# Antibody Fv mutations against Rpo5

Target, DNA-directed RNA polymerase subunit Rpo5 (residues unprefixed): MKISSHEMVPTHEIIPREEIPLLLEKYSIKMQQFPKLLDTDPLVLEIGATPGDVVKITRMSPTAGESTYYRLVIATSL

Starting Fv (H: heavy chain, L: light chain, each numbered sequentially): VH: EVQLVESGGGLVQPKGSLKLSCAASGFTFSDYAMNWVRQAPGKGLEWVARIRIKSLNYATYYADSVKDRFTISRDDSQSMLYLQMNNLKTEDTAMYYCVRDAEIEYGDLLLIVLEYWGQGTLVTVSA VL: DIQMTQSTSSLSASLGDRVTISCRASQDVVDLLNWYQQKPDGTVKVLIYYASNRLSGVPSRFSGSGSGTDYSLTISNLEQEDIATYFCQQTLSLPLTFGGGTKLEIK

Structure prediction before any mutation:
Amino acid sequence: MKISSHEMVPTHEIIPREEIPLLLEKYSIKMQQFPKLLDTDPLVLEIGATPGDVVKITRMSPTAGESTYYRLVIATSL
Amino acid sequence: EVQLVESGGGLVQPKGSLKLSCAASGFTFSDYAMNWVRQAPGKGLEWVARIRIKSLNYATYYADSVKDRFTISRDDSQSMLYLQMNNLKTEDTAMYYCVRDAEIEYGDLLLIVLEYWGQGTLVTVSA
Amino acid sequence: DIQMTQSTSSLSASLGDRVTISCRASQDVVDLLNWYQQKPDGTVKVLIYYASNRLSGVPSRFSGSGSGTDYSLTISNLEQEDIATYFCQQTLSLPLTFGGGTKLEIK
């Protein structure tokens, strides 16, 4: 079962590396402010993300509507 | 207690092949990602290759300079790390180190720290 | 790939001095940066991980600082045993790239 194909499951997509600076400027944030996503996470493996990628997460809620947040994939010692 | 002993270095002609070995002891070898790092004479350190543990399917990673020519592998039952080097070039001349990661956590992060280094084995590629 | 630049390749200082070795990354490495010491005999030790954390057993005269793309290693009260080459390394992404090294000599 693919996690990303379920109706209520958040969608995940990798932000093109060239678009990351625009994203940082848009939200007036720095790279270190992104919550981290370990490269051992099953989601990272499923979507093919690699360390240094920023993953965009889009969640649909019946009450709150669409919400978007980002996580930075990092390399780990395993 | 952690010991890493490299072997298999030597003199080889360009386009030749060589297989390096690293015997590990003093720790549970199968629990750790392993690396090869090299240093050309009079030059800096260059990370070469990394191999992950079994639960991560022994995934491998290479520096661009050696990709498709070198193969890192491991034998957990014998606590051995290997580097098969093919199509060798003069720029591959270096001391080759076997390196184990530290066990360092920082909050939820599993930090990569190249803590334990062998003494190295010298590879010389010349005509 | 993330390039790491140590603009000073060689540095001379006197015993008791404070020295600072700089390291610049080609992109923000999010404090995922280590410092290594290589003694003249070739022996390599880790000094600092995650930009500013000393490994156990590393003398307190070694300290790391910086953020984003700019990082530094500071050695206070320089001692004879500190003769070595110092390397920074980013660990944000693979390949794990080192700086070119800064060779420290005592006058």

All structures and binding effects described here were predicted by computation, and none was measured.

1. L:S93V + L:L94Y raised predicted affinity over the starting Fv. L:L94 had made no lasting contact with the target, whereas L:Y94 lay against P51 and A75. L:S93 had rested on P51, and L:V93 only grazed P51 and G52. An aromatic ring suits the nonpolar surfaces of proline and alanine, which could explain the gain, but this candidate did not separate the two mutations. Both were kept, making it the baseline, the design on which further mutations were tried.

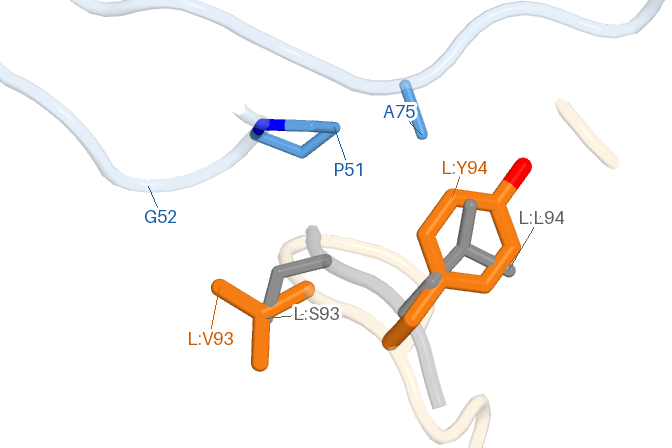
L:S93V + L:L94Y with old side chains in gray, new ones in orange and target residues P51, G52 and A75 in blue. The close-ups each come from a single predicted structure, whose polar contacts are dashed; the text goes by what most predictions agree on, which may be fewer bonds.

2. H:L56Y left predicted affinity about the same, and the baseline stood. Leucine and tyrosine at this CDR-H2 position both touched T40 and L78, while contacts elsewhere were both gained and lost. The larger ring found no additional partner, suggesting that leucine already covered the useful surface.

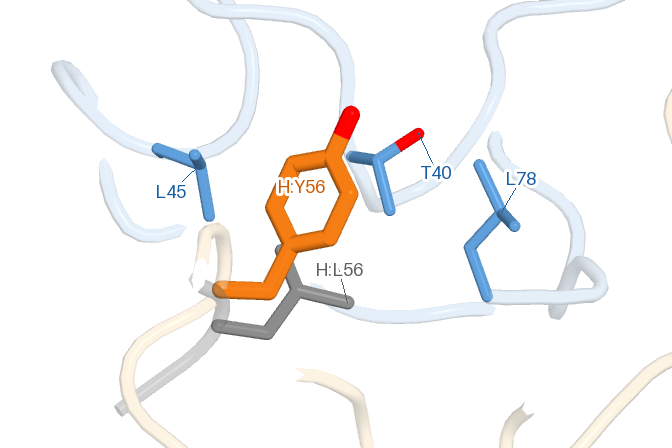
H:L56Y beside target residues T40, L45 and L78.

3. With H:A33V + H:L111S, predicted affinity fell sharply, and the pair was dropped. H:V33 met L78 as the alanine had, and H:111 only brushed S77 as either leucine or serine. Among other shifts, H:I53 lost L78 and H:D101 lost S77. The branched valine may have crowded the site around L78, or serine may have removed nonpolar support for CDR-H3. Neither mutation could be blamed alone.

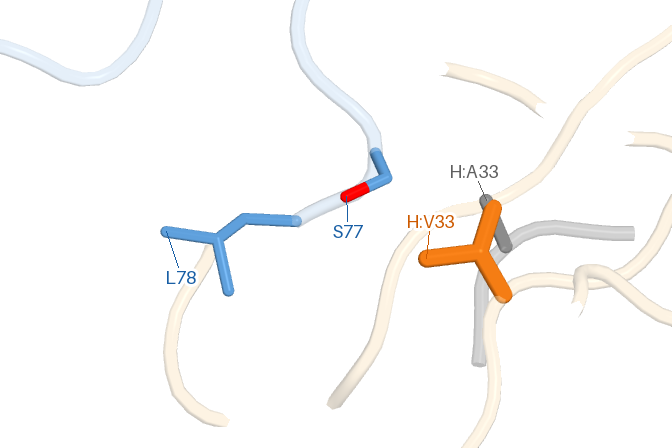
H:A33V with target residues S77 and L78.

4. H:D101Y was expected neither to help nor to hurt, so it was not kept. Tyrosine sat against S77 just as aspartate had, and H:R50 also came to rest on that residue. Trading a small acid for a large neutral ring mattered little, which implied that the negative charge was not essential here.

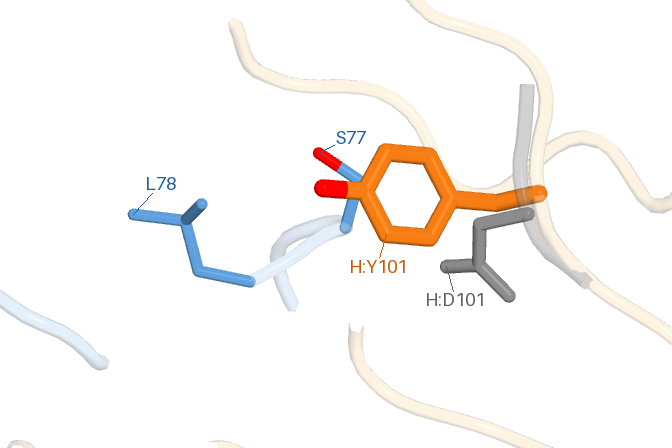
H:D101Y near S77 and L78 of the target.

5. H:I53V + L:D28A lowered predicted affinity and was set aside. Both shorter side chains retained their partners, L78 for H:V53 and M31 for L:A28. Elsewhere, H:D101 lost S77 and H:L109 lost I74, although H:R52 and L:L92 gained hydrogen bonds to the target backbone. Smaller residues might bury less surface, but the contacts gave no clear cause and did not single out either mutation.

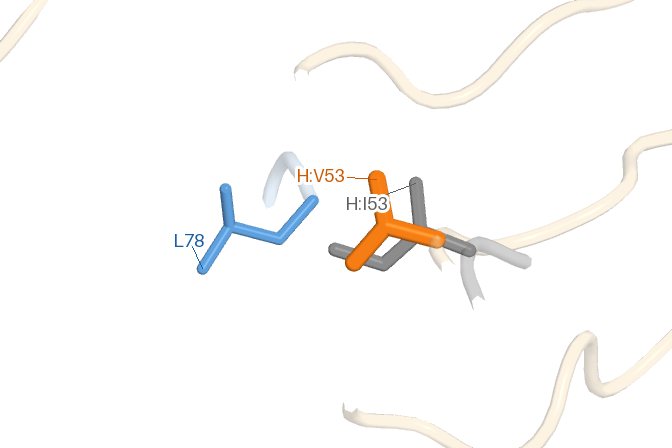
H:I53V next to target residue L78.

6. H:L110P was expected to help and entered the baseline. Leucine at this CDR-H3 position had touched L38, T76 and L78, with a hydrogen bond between its backbone and that of S77. Proline gave up L78 but preserved the rest. H:R52 gained hydrogen bonds to the backbone of T76 and S77, and L:L92 reached I74, while H:D101 and H:L109 loosened from S77 and I74, respectively. Proline restricts backbone motion, so it may have held the loop in a shape suited to the target's C-terminal tail.

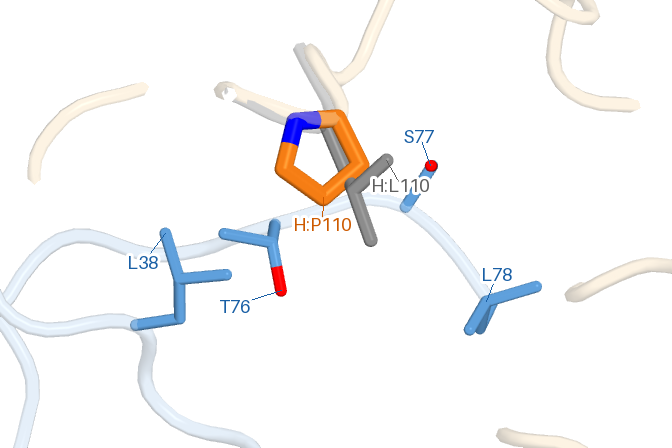
H:L110P among target residues L38, T76, S77 and L78.

7. After L:V93L, predicted affinity was essentially unchanged, and valine stayed. Either side chain leaned on P51, and no other contacts moved. This CDR-L3 position appeared to have room for a longer aliphatic residue without offering it anything more to hold.

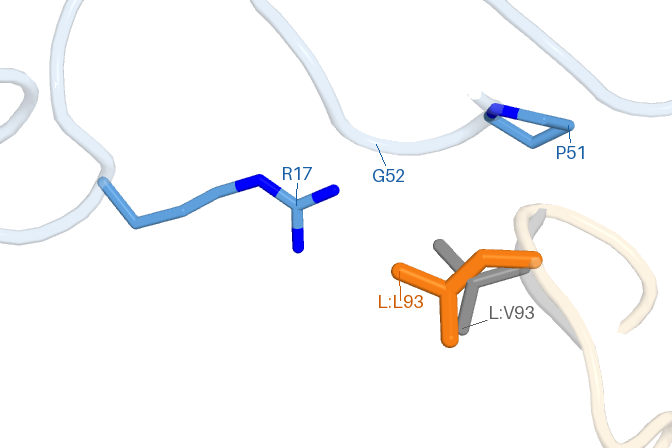
L:V93L with target residues R17, P51 and G52.

8. H:P110R + L:Y94A was expected to hurt badly and was discarded. H:R110 kept the backbone hydrogen bond with S77 and touched L78, but lost proline's contacts with L38 and T76. L:A94 no longer reached P51 or A75. The hydrogen bonds from H:R52 to S77 and between L:L92 and A75 also disappeared. Losing nonpolar contact in both loops plausibly loosened the hold on the tail, though each mutation's share was unknown.

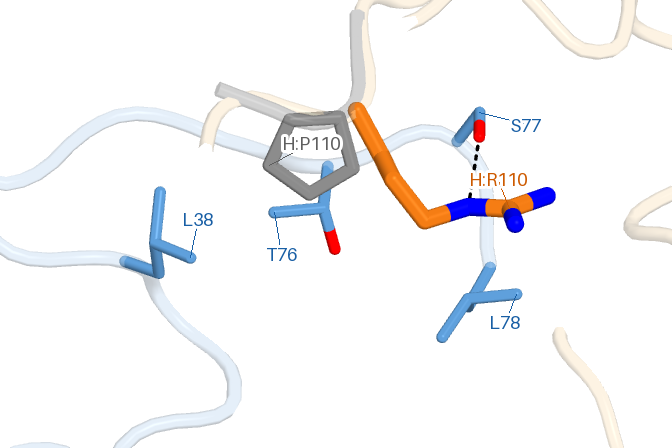
H:P110R alongside target residues L38, T76, S77 and L78.

9. L:L92N brought a large fall in predicted affinity, so the baseline retained leucine. Asparagine preserved the backbone hydrogen bond with A75 but lost the contact with I74, which H:L109 picked up. A polar amide is a poor partner for an isoleucine side chain, and the backbone bond apparently could not make up for the missing hydrophobic contact.

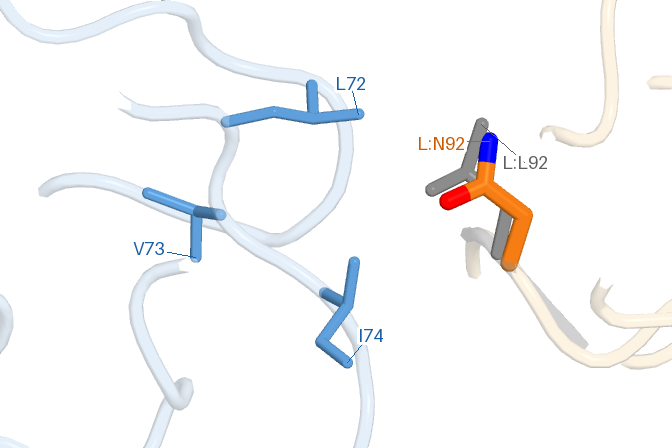
L:L92N beside target residues L72, V73 and I74.

10. For H:R52K + L:V30M, predicted affinity fell steeply, and neither mutation was carried forward. Lysine maintained the salt bridge with D39 and the contact with L78, but lacked arginine's hydrogen bonds to the backbone of T76 and S77. L:M30 met M31, Q32 and L72, as valine had. Nearby, H:I53 lost L78 and L:D28 lost M31. Arginine's broad guanidinium group can bridge more partners than lysine's amine, a plausible reason for the fall, although the longer methionine may also have contributed.

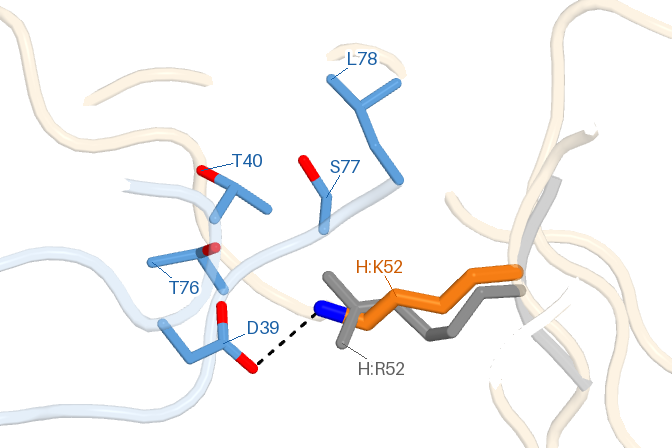
H:R52K with target residues D39, T40, T76, S77 and L78.

11. H:P110I was expected to hurt, and proline remained. Isoleucine reproduced proline's contacts with L38 and T76 and its backbone bond with S77. However, H:R52 lost its hydrogen bonds to the backbone of T76 and S77, and H:A33 lost L78, even as H:R50 and H:D101 gained contact with S77. Since proline had also outperformed leucine, its advantage probably lay in loop shape more than in hydrophobicity.

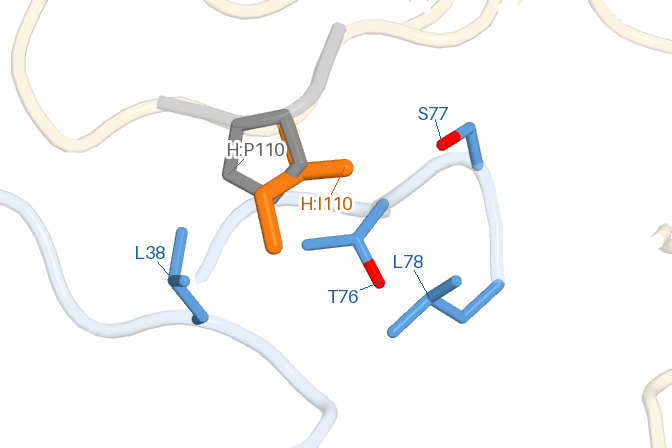
H:P110I near target residues L38, T76, S77 and L78.

12. L:Y94S reduced predicted affinity and was not adopted. Serine had no persistent contact where tyrosine had covered P51 and A75. Other losses included H:A33 with L78 and L:L92 with I74. This single mutation showed that tyrosine mattered in the model. Leucine, alanine and serine had all failed to engage this patch, suggesting that it called for the reach and flat face of a ring.

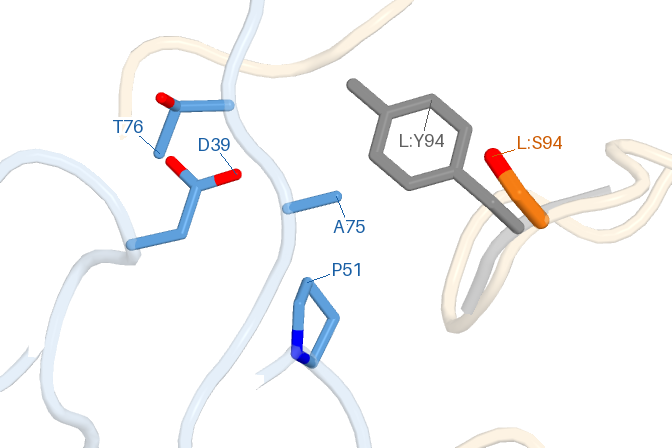
L:Y94S with D39, P51, A75 and T76 of the target.

13. H:L111D was expected to hurt severely and was rejected. Leucine had only skimmed S77, and the aspartate candidate could not be placed reliably on the target, so its contacts offered no explanation. One possibility was that leucine supported CDR-H3 from within the Fv, a role poorly suited to a charged residue. That would also fit candidate 3, which had a polar serine here.

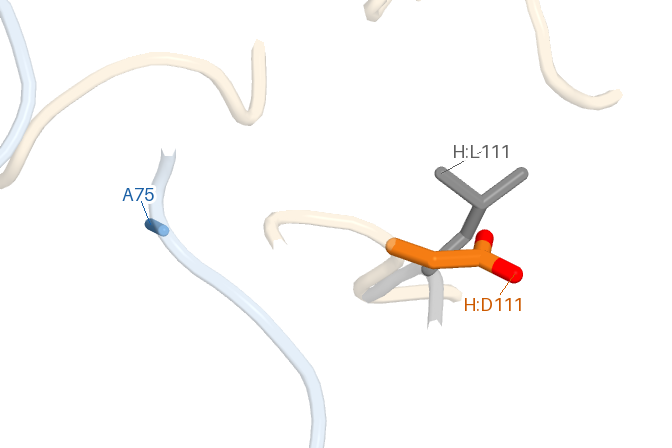
H:L111D overlaid on the baseline's pose, with target residue A75.

14. With H:D101H, predicted affinity held roughly steady, and the baseline was unchanged. Aspartate had been in marginal contact with S77 and L78, while histidine settled against S77 and hydrogen-bonded to its backbone. Among the accompanying shifts, H:R50 gained a bond to that backbone and H:R52 lost its own. These exchanges may have cancelled out, leaving histidine, like tyrosine, with no net advantage.

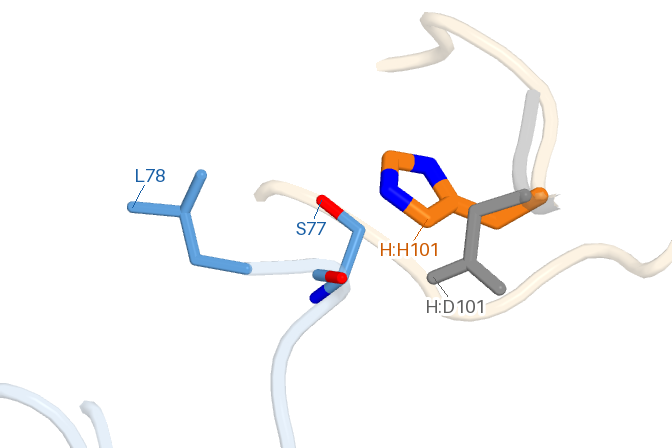
H:D101H beside target residues S77 and L78.

15. L:L92F made predicted affinity rise, and this candidate became the baseline. Leucine had touched I74, whereas phenylalanine spanned G52, L72 and I74 and kept the backbone hydrogen bond with A75. H:L109 also regained I74. The order at this position, phenylalanine above leucine and asparagine far below, suggested that these target strands rewarded broad nonpolar coverage.

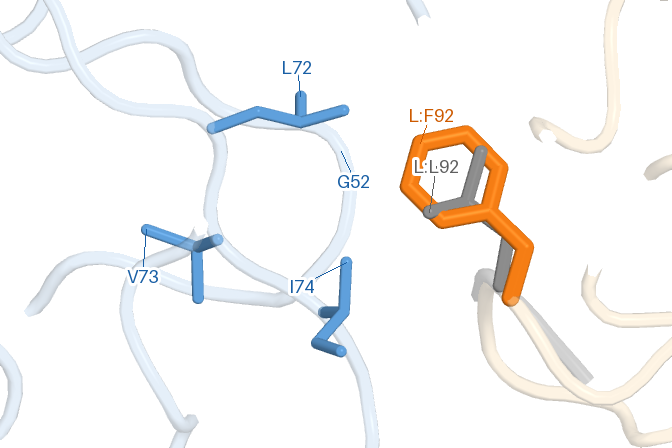
L:L92F with target residues G52, L72, V73 and I74.

16. L:L32F made no appreciable difference to predicted affinity and was left out. Phenylalanine at this CDR-L1 position retained leucine's contact with I74 and added K36, but H:L109 lost I74. The ring may simply have taken over surface that the heavy chain had already covered.

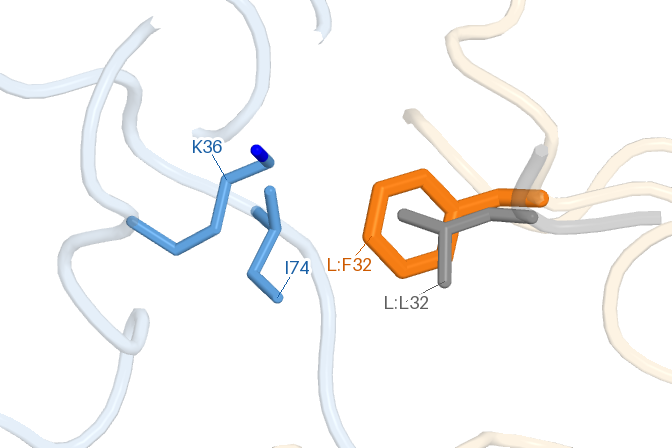
L:L32F next to target residues K36 and I74.

The best design overall was candidate 15, which carried H:L110P + L:L92F + L:S93V + L:L94Y. Its predicted affinity was far above that of the starting Fv, and its interface was modelled with confidence.

Final Fv: VH: EVQLVESGGGLVQPKGSLKLSCAASGFTFSDYAMNWVRQAPGKGLEWVARIRIKSLNYATYYADSVKDRFTISRDDSQSMLYLQMNNLKTEDTAMYYCVRDAEIEYGDLPLIVLEYWGQGTLVTVSA VL: DIQMTQSTSSLSASLGDRVTISCRASQDVVDLLNWYQQKPDGTVKVLIYYASNRLSGVPSRFSGSGSGTDYSLTISNLEQEDIATYFCQQTFVYPLTFGGGTKLEIK

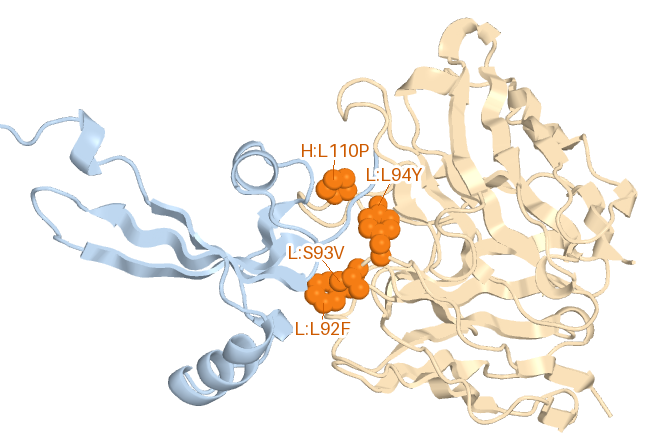
The whole final complex, with the target in pale blue, the Fv in pale orange and side chains that differ from the start as orange spheres.

Against Rpo5, the predictions favored a binder that hydrogen-bonded to the backbone of the tail, A75 to L78, and covered the neighboring nonpolar surface. On the heavy chain, they favored proline at H:110, against L38 and T76, and supported keeping arginine at H:52, where it linked D39 to the tail. H:R50 also bonded to the tail, while H:A33, H:I53 and H:L56 surrounded L78. On the light chain, they favored aromatic residues in CDR-L3: phenylalanine at L:92 over G52, L72 and I74, and tyrosine at L:94 over P51 and A75.

The predictions disfavored small polar residues at L:92 and L:94, replacement of H:P110, and aspartate in place of H:L111, despite that leucine's minimal contact with the target. H:A33V, H:L111S, H:I53V, L:D28A, H:R52K and L:V30M appeared only in pairs that were expected to hurt, so their individual costs remained uncertain. Larger side chains at H:56, H:101, L:32 and, beyond valine, L:93 were tolerated but brought no predicted gain.